# Designing an antibody Fv against a DUF2188 domain-containing protein

The target was a DUF2188 domain-containing protein from Streptomycetaceae.

Target sequence: MTQFETVAPTEAHPTRDEYVVERDLGDGRWVVDSISPAPIPEQAATDAASFIGAWPDHDAAYRIVRRTITSTVIAVHPNPKENQA

Starting heavy chain (HC) and light chain (LC), each numbered sequentially: VH: QVQLQESGPGLVKPSETLSLTCTVSGYSSSKNTMWGWIRQPPGKGLEWIGSIFDNGLTYYNPSLKTRVTISVDTSKNQFSLKLSSVTAADTAVYYCARVSQLRSSSSKHYYRALDIWGQGTMVTVSS VL: QSALTQPPSASGSPGQSVTISCTGTSSDVGYYLSVSWYQQHPGKAPKLMIYEVSDRPSGVPDRFSGSKSGNTASLTVSGLQAEDEADYYCSSLGNYYGWVFGGGTKLTVL

Modelled complex:
């Protein structure tokens, strides 16, 4: 009753994309500049361009990264069974 | 020597609009600067409300976006917060703060942090 | 519920070291890239102590140090003093170029 049980994989939530802005720091590393769960890349790009224009960072470049999120059920904790006595 | 001071009514009735002003002193930068509003309900943690650049560009916490307006008046060295349709859940200490772009010592990273805060003003939402 | 998890309390005796943790989820990249720490004494505004995981603003003593391992950032206060008794908040970049704060840790000096 208290143990998680492995189940056949099933989709838990629809697959979705989100878009984030990353900043290059001049050493080959890229870091997230903002958490921006924009549903389309044009929104992320518009928000980033406005921010960059207001507060430029001359040592950095920026990029838009698409993250694809899949959600799969892999285990279930059985619901305490209704009394069957 | 930048200093920030919040001002506004300490008591607001439910369903009305909370309105605060932050007055900035000791500041004369010619570059665009970013300012923020943060609140803290009694005995609870900090919540970012929104931010504004001197040029008027604004960013809001999505949980508050439909009720919040932040504006700036650079001729008075002031920026303001309006929060509409308030309830008891909006009772908090409200802080204004300066956002600075700080350089990382370990890389060329720039990090945004709230480096100068006002003293805070308590706003109570009550009949 | 904060997206950054801190223990509600921590304690130590004068002269000891105390470490306060701040843990984000691995699926939310902002939680572990740029962590700041704020100190807040009762009735006072927060003060920035650490930014970008481990950097100190001018005027913050080096007995305040920060680090990060995986999805967890840490603030260590060494040589603990009575005036270090305060609430400590971590923060990270959040939605729409804003900030997410942890729930805070009350540090008690015994």
């Amino acid at each position: 009753m208290t143990q998680f049980e492995t189940v056949a994989p099933t989709e838990a939530h629809p697959t979705r994309d989100e878009y984030v802005v990353e900043r290059d720091l001049g050493d080959g590393r890229w870091v997230v500049d903002s958490i921006s769960p924009a549903p389309i890349p044009e929104q992320a790009a518009t928000d980033a361009a406005s921010f960059i224009g207001a507060w430029p960072d001359h040592d950095a470049a920026y990029r838009i990264v698409r993250r694809t999120i899949t959600s799969t059920v892999i285990a279930v904790h059985p619901n305490p069974k209704e009394n069957q006595a | 020597q930048v200093q920030l001071q919040e001002s506004g009514p300490g008591l607001v009735k439910p369903s009305e609009t909370l309105s605060l002003t932050c007055t900035v002193s000791g500041y004369s930068s010619s570059k665009n600067t970013m300012w923020g509003w943060i609140r803290q309900p009694p005995g609870k943690g900090l919540e970012w409300i929104g931010s504004i650049f001197d040029n008027g560009l604004t960013y809001y916490n999505p949980s508050l976006k439909t009720r919040v307006t932040i504006s700036v008046d650079t001729s008075k060295n002031q920026f303001s917060l309006k929060l509409s349709s308030v309830t008891a859940a909006d009772t908090a200490v409200y802080y204004c703060a300066r956002v600075s772009q700080l350089r990382s010592s370990s890389s060329k990273h720039y990090y945004r942090a709230l480096d100068i805060w006002g003293q805070g003003t308590m706003v109570t939402v009550s009949s | 519920q904060s997206a950054l998890t801190q223990p509600p309390s921590a304690s130590g005796s004068p002269g000891q070291s105390v470490t306060i943790s701040c843990t984000g989820t691995s699926s939310d990249v902002g939680y572990y890239l740029s962590v700041s720490w704020y100190q807040q004494h009762p009735g006072k505004a927060p003060k920035l102590m650490i930014y970008e995981v481990s950097d100190r603003p001018s005027g913050v003593p080096d007995r305040f140090s920060g680090s990060k391992s995986g999805n967890t950032a840490s603030l260590t206060v060494s040589g603990l003093q009575a005036e270090d008794e305060a609430d400590y908040y971590c923060s990270s970049l959040g939605n729409y170029y804003g900030w997410v704060f942890g729930g805070g840790t009350k540090l008690t000096v015994l």

Every structure and every effect on binding described here came from computation, with nothing measured at the bench.

## The CDR1 and CDR3 loops

Introduced into the starting binder, HC V99E/LC V29E/LC N95W was a predicted setback for binding. HC V99 had rested against target W55 and LC N95 against target P37, while LC V29 had no consistent partner. The mutant could not be placed with confidence. Putting charges at two hydrophobic positions may have been costly, but that could not be separated from the effect of the tryptophan.

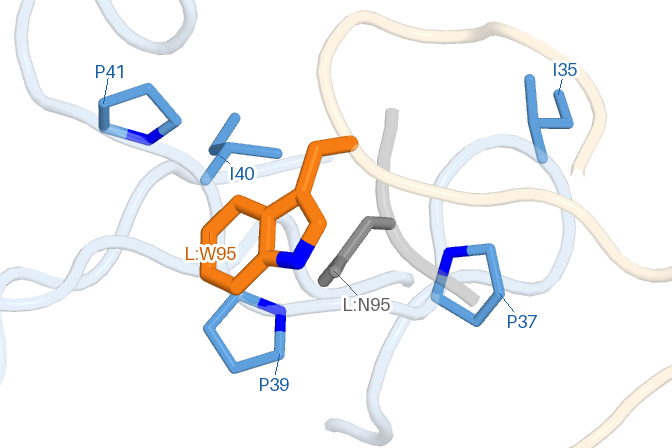
LC N95W near target I35 and P37, with the old side chain in gray, the new one in orange and target residues in blue. These views use one predicted model apiece and draw its polar contacts as dashes; the text follows the consensus of the predictions, so the two can differ.

HC N32I/LC L93V/LC Y97M was classed as reducing predicted affinity. HC N32 had hydrogen-bonded to the backbone of target A54, and LC L93 had grazed target D33. LC Y97 had packed against target S34, D47 and F51 and hydrogen-bonded to the A48 backbone. No reliable pose emerged, possibly because isoleucine and methionine could not reproduce those bonds.

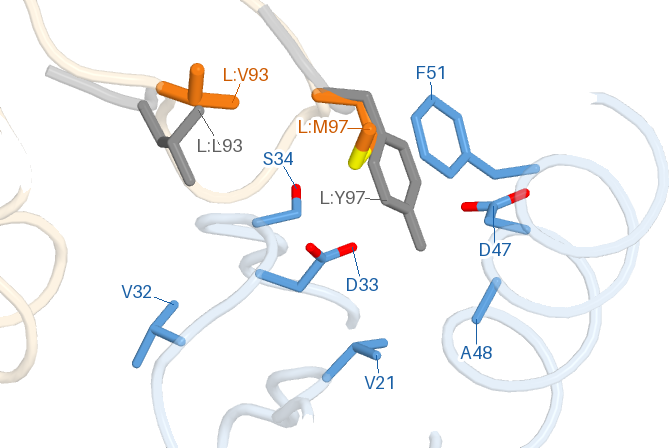
LC Y97M/LC L93V overlaid on the earlier pose, near target D33, S34, D47 and F51.

HC S100D/LC L33V probably impaired binding, according to the model. HC S100 had only brushed target W55, and LC L33 had leaned on target V31. The new binding mode was uncertain, though a charge beside the tryptophan or a shorter reach toward the valine could each have contributed.

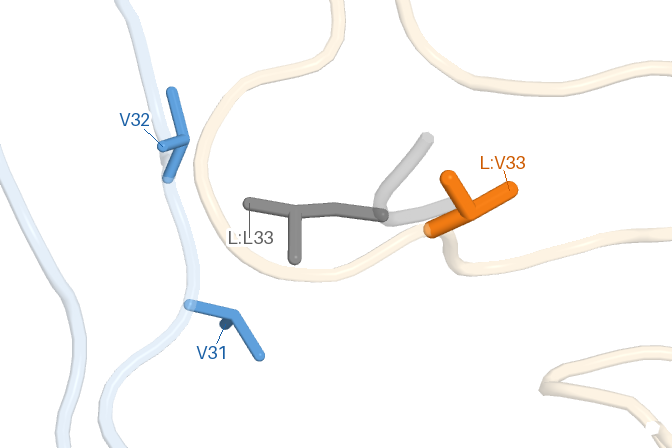
LC L33V beside target V31 and V32.

With HC N32Y/HC Y110F, predicted binding also moved downward. The first mutation replaced the hydrogen-bonding partner of target A54 with a bulky ring. The second removed the hydroxyl from a tyrosine that had packed against target D57 and bonded to target R23 through its own backbone. Without a dependable pose neither could be singled out, and the starting design remained the reference.

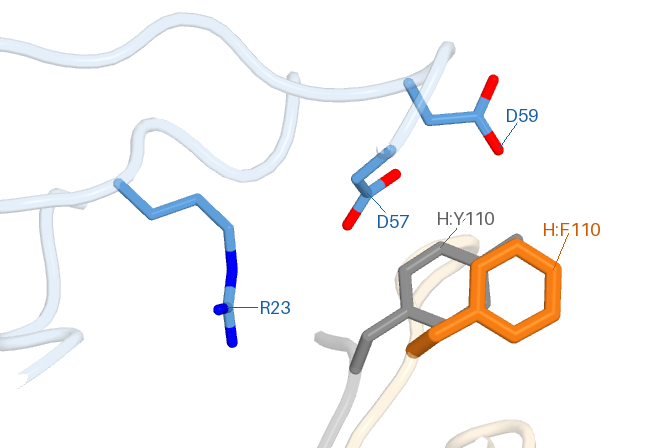
HC Y110F overlaid on the earlier pose, with target R23, D57 and D59.

Swapped into the reference, LC N95Y boosted predicted binding. The asparagine had touched only target P37, whereas the tyrosine covered both I35 and P37, a nonpolar patch well suited to an aromatic ring. Its neighbour LC Y96 gained packing on P37 and a hydrogen bond from its backbone to target S34, suggesting that the whole loop sat better. LC D28 also formed a salt bridge with target R67, although HC Y110 lost its packing on target D57. This design became the reference.

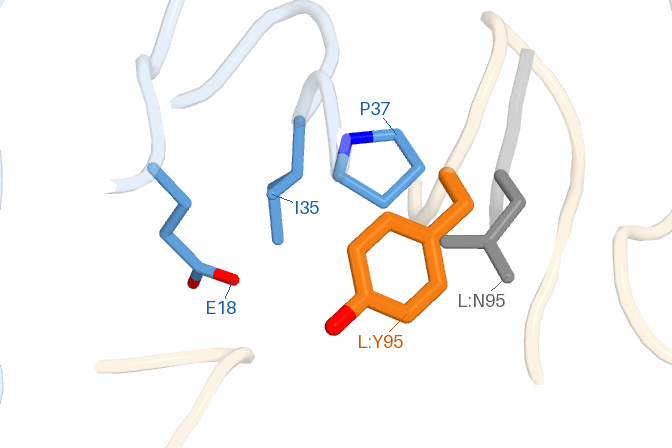
LC N95Y with target E18, I35 and P37.

## The target's W55 loop and the 23–33 hairpin

HC Y59D/HC Y111F/HC R112K was a setback in the predictions. HC R112 had formed a salt bridge and a backbone hydrogen bond with target D33 while packing against target F51 and W55. Lysine kept the charge but scarcely reached D33, perhaps because it lacks arginine's broad, flat tip. HC F111 retained target L25 but lost R23, and position 59 left target F51 for I35 and the S36 backbone.

The binder had shifted as a whole, gaining a salt bridge from LC E52 to target R29 but losing the contacts of HC N32, M34 and V99 with target A54, F51 and W55, respectively. That weakened hold on the aromatic patch was a plausible cause.

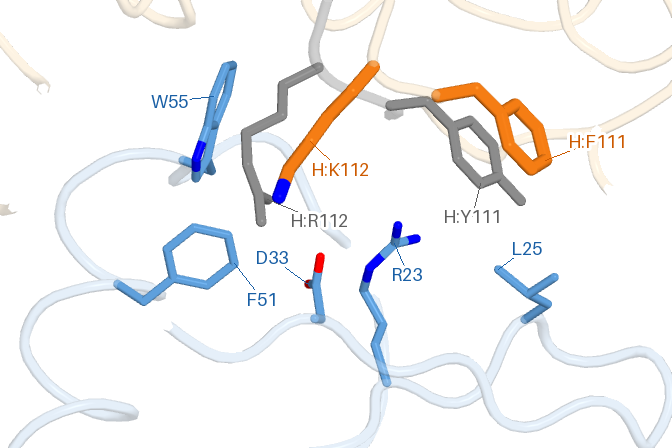
HC R112K/HC Y111F with target R23, L25, D33, F51 and W55.

HC Q101R came out as neutral for predicted affinity. Arginine packed against target W55 as glutamine had, and added a hydrogen bond to the backbone of target P56. The extra bond brought no clear benefit, and the reference stayed unchanged.

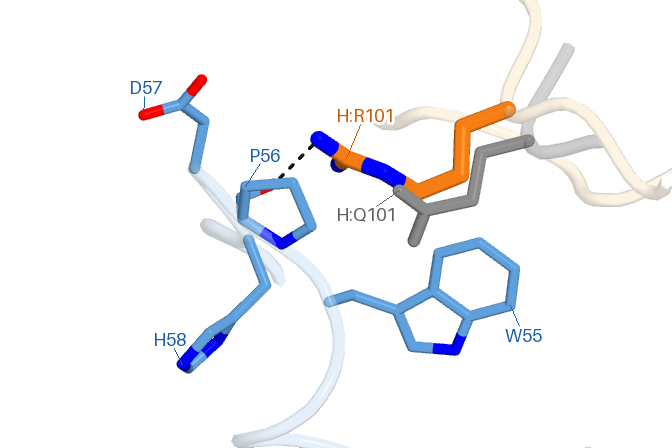
HC Q101R beside target W55, P56 and D57.

HC H109Y/LC Y95I was expected to impair binding severely. HC H109 had hydrogen-bonded to the backbone of target D24 and nestled among D24, L25, D59 and A60. LC Y95 had covered target I35 and P37. The model found no convincing arrangement for the mutant. Tyrosine may have been too large for the histidine's place, or isoleucine a poor substitute for a flat ring.

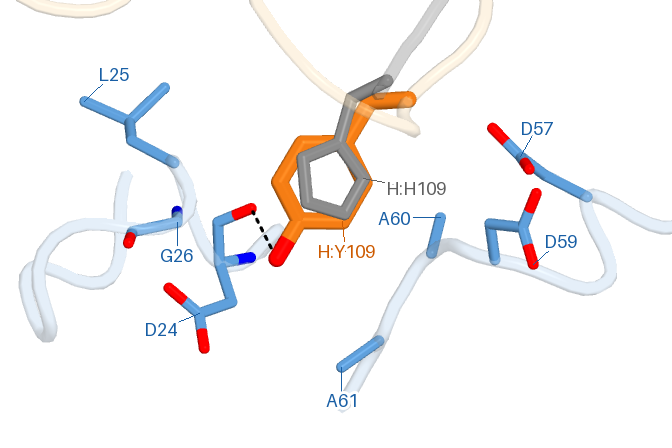
HC H109Y among target D24, L25, D59 and A60.

For HC Q101R/LC Y32R/LC L93I, the direction of predicted binding was upward. HC R101 kept its packing on target W55 and bonded to the backbones of both W55 and P56. LC I93 added target V32 to the D33 contact that leucine had made, while LC R32 only skimmed target V31 and V32, where tyrosine had packed on V31. HC Y59 also gained a hydrogen bond to the target F51 backbone.

Since HC Q101R alone had been neutral, the gain presumably depended on one or both LC mutations, possibly together with it. All three were carried into the new reference.

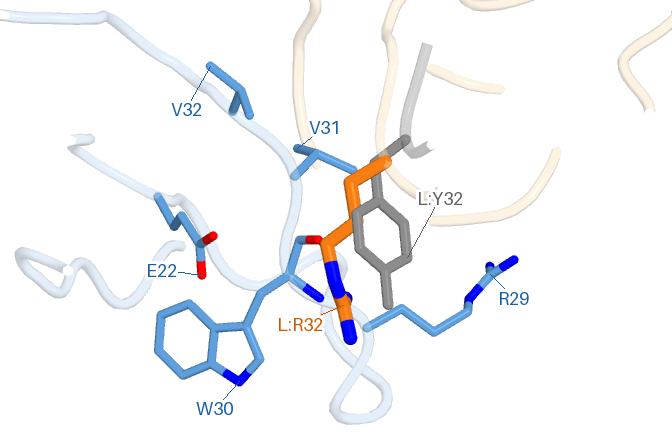
LC Y32R near target E22, V31 and V32.

## The target's 31–36 strand and its flanks

Introduced into this reference, HC R101Q/LC V53D/LC Y97N was a major predicted setback. It gave up the arginine that had bonded to target W55 and P56 and put a charge at LC 53, which had no regular target contact. It also removed the LC Y97 ring, which had spanned target D33 and S34 in the strand and F51 in the helix. No trustworthy pose resulted. Glutamine at HC 101 had been tolerated earlier, making the missing ring a reasonable but unproven suspect.

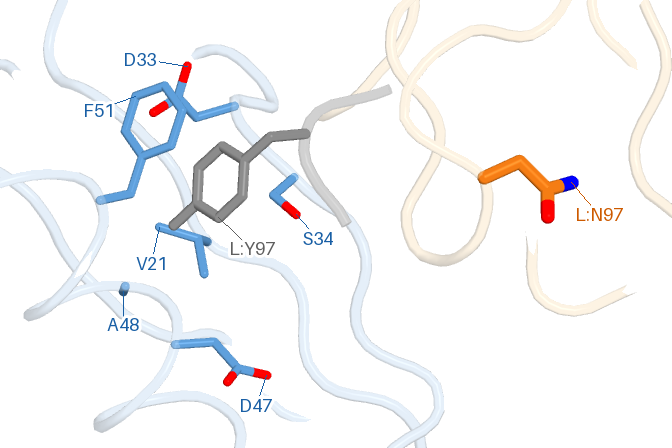
LC Y97N overlaid on the earlier pose, with target D33, S34, D47 and F51.

LC D28E/LC G94K was rated as strongly affinity-reducing by the computation. LC D28 no longer had a stable partner in this reference, but LC G94 made a backbone-to-backbone hydrogen bond with target I35. The mutant's placement was unresolved. Such close backbone pairing may have needed glycine's small size and flexibility, although the lysine was never tested alone.

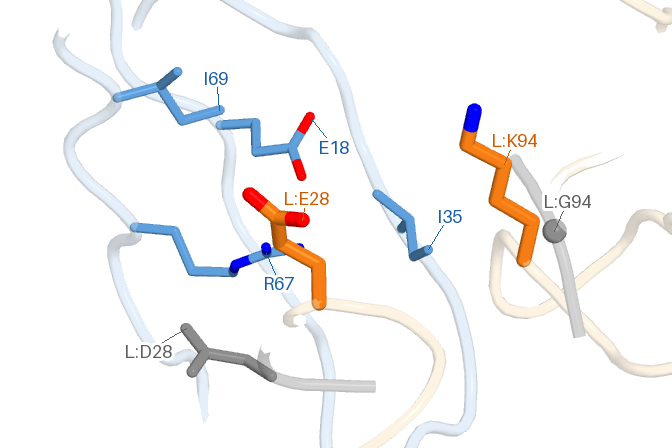
LC D28E/LC G94K overlaid on the earlier pose, near target E18, I35 and R67.

HC S107P probably weakened binding in the model. The serine had made no lasting contact, and the proline only grazed target L25. Elsewhere, HC Y59 lost a hydrogen bond to the target D47 backbone. The local contacts did not explain the decline, but proline may have restricted the shape of HC CDR3.

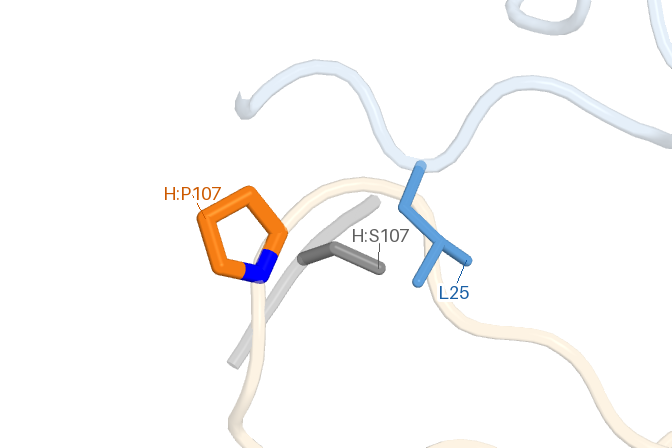
HC S107P near target L25.

## The target's helix and the I35 patch

With HC F53A, predicted binding fell sharply. The phenylalanine had packed against target F51, A54 and W55, a hydrophobic surface that alanine's methyl group could hardly cover. The complex could no longer be modelled confidently. Because this mutation came alone, it gave direct evidence that the model depended on this side chain.

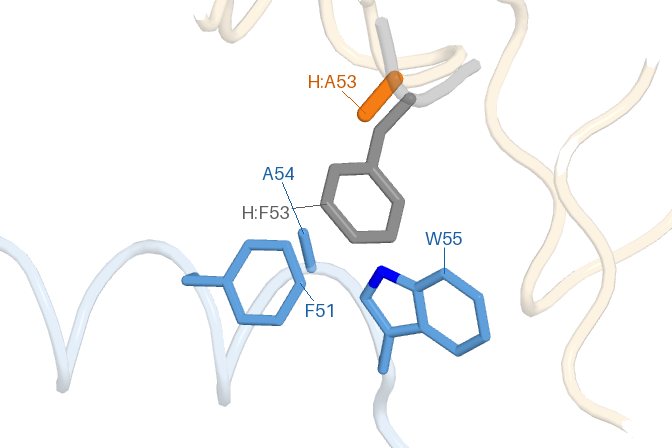
HC F53A with target F51, A54 and W55.

Swapped into the reference, HC V99Q/LC Y95F/LC Y96L greatly impaired predicted binding. HC V99 had contacted target W55, and LC Y95 target I35 and P37. LC Y96 had also lain against P37 while its backbone bonded to target S34 and I35. No clear pose was obtained. A polar group beside W55 or a disturbed LC CDR3 could have been responsible, so the role of the LC Y95 hydroxyl remained open.

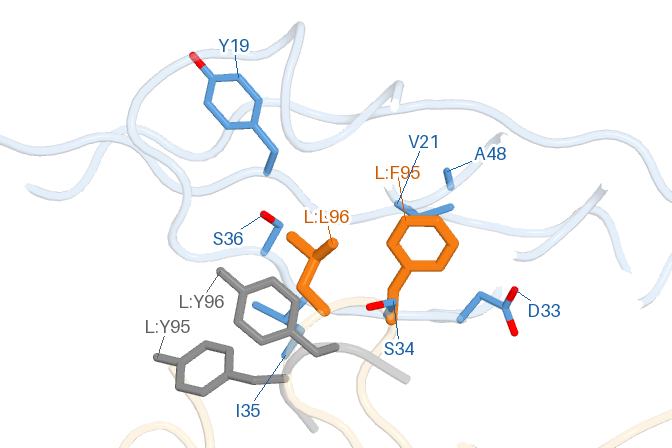
LC Y95F/LC Y96L overlaid on the earlier pose, near target S34, I35 and S36.

HC Y59F/LC L33Y was a predicted improvement. At HC 59, phenylalanine gave up tyrosine's hydrogen bonds to the backbones of target D47 and F51 but packed against both residues. LC L33 had by then no persistent contact, whereas LC Y33 reached target V32 and I35 and hydrogen-bonded to R67. HC H109 also gained packing on target V31 and a bond to the R29 backbone, and HC Y110 gained packing on target R23.

Tyrosine's long ring and polar tip seemed well matched to the mixed surface facing LC 33, though the two mutations were not tested separately. Both entered the reference.

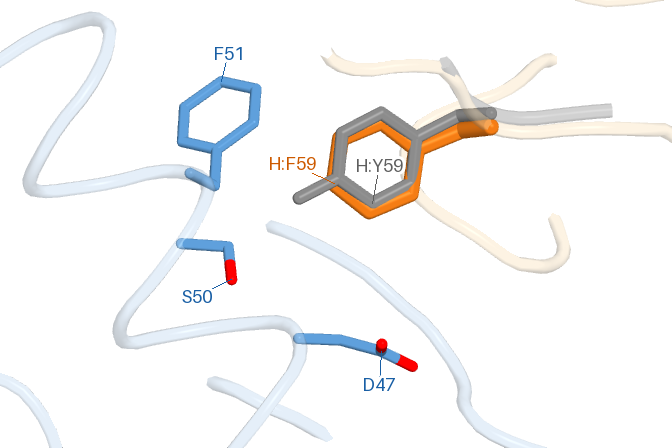
HC Y59F beside target D47, S50 and F51.

HC F53W/HC R112N/LC Y95R was marked by a large loss of predicted affinity. It enlarged the ring that had covered target F51, A54 and W55, shortened and neutralised the partner of target D33, and put a charge where LC Y95 had met target I35 and P37. The model could not settle on a pose, and any of these changes might have been enough.

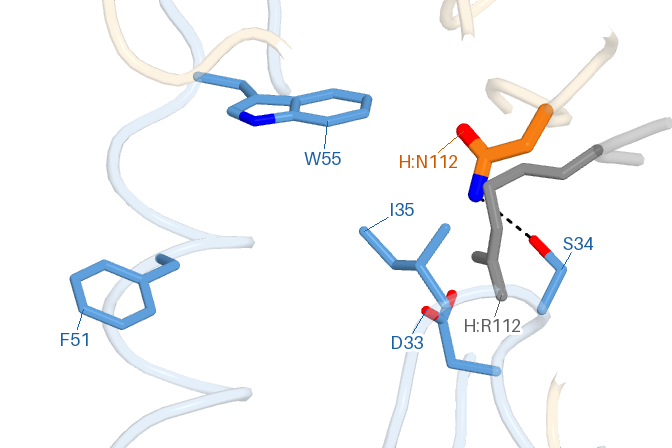
HC R112N with target D33, F51 and W55.

## What the target wants from a binder

The best design carried HC Y59F/HC Q101R/LC Y32R/LC L33Y/LC L93I/LC N95Y. Its predicted binding was far better than the starting design's, and its interface was modelled with moderate confidence.

Final sequences: VH: QVQLQESGPGLVKPSETLSLTCTVSGYSSSKNTMWGWIRQPPGKGLEWIGSIFDNGLTFYNPSLKTRVTISVDTSKNQFSLKLSSVTAADTAVYYCARVSRLRSSSSKHYYRALDIWGQGTMVTVSS VL: QSALTQPPSASGSPGQSVTISCTGTSSDVGYRYSVSWYQQHPGKAPKLMIYEVSDRPSGVPDRFSGSKSGNTASLTVSGLQAEDEADYYCSSIGYYYGWVFGGGTKLTVL

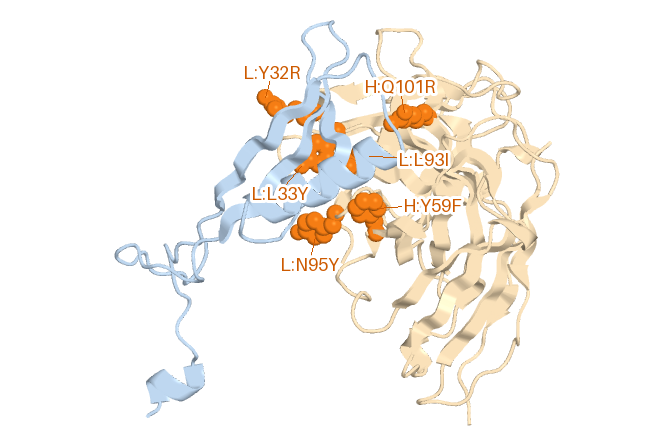
The whole final complex, with the target in pale blue, the binder in pale orange and side chains that differ from the start as orange spheres.

The predictions favor a hydrophobic cover over target F51 and W55, supplied by HC M34, F53, F59 and V99, with phenylalanine at HC 53 the best-supported requirement. They also favor arginine at HC 112, which joined that patch to target D33, and tyrosine at LC 97, which bridged strand and helix.

Along the target strand, they favor backbone pairing through LC G94 and Y96, tyrosine at LC 95 over target I35 and P37, and nonpolar contact with target V32 from LC I93 and Y33. Polar contacts completed the modelled interface: HC N32 and R101 with the target's W55 loop, HC H109 and Y110 around target R23, LC R32 with target E22, and LC Y33 with target R67.

Alanine at HC 53 and proline at HC 107 were each unfavorable on their own. The predictions also discourage polar residues at HC 99, lysine at LC 94, and replacing HC R112 or LC Y97, although those mutations were only seen in combination with others.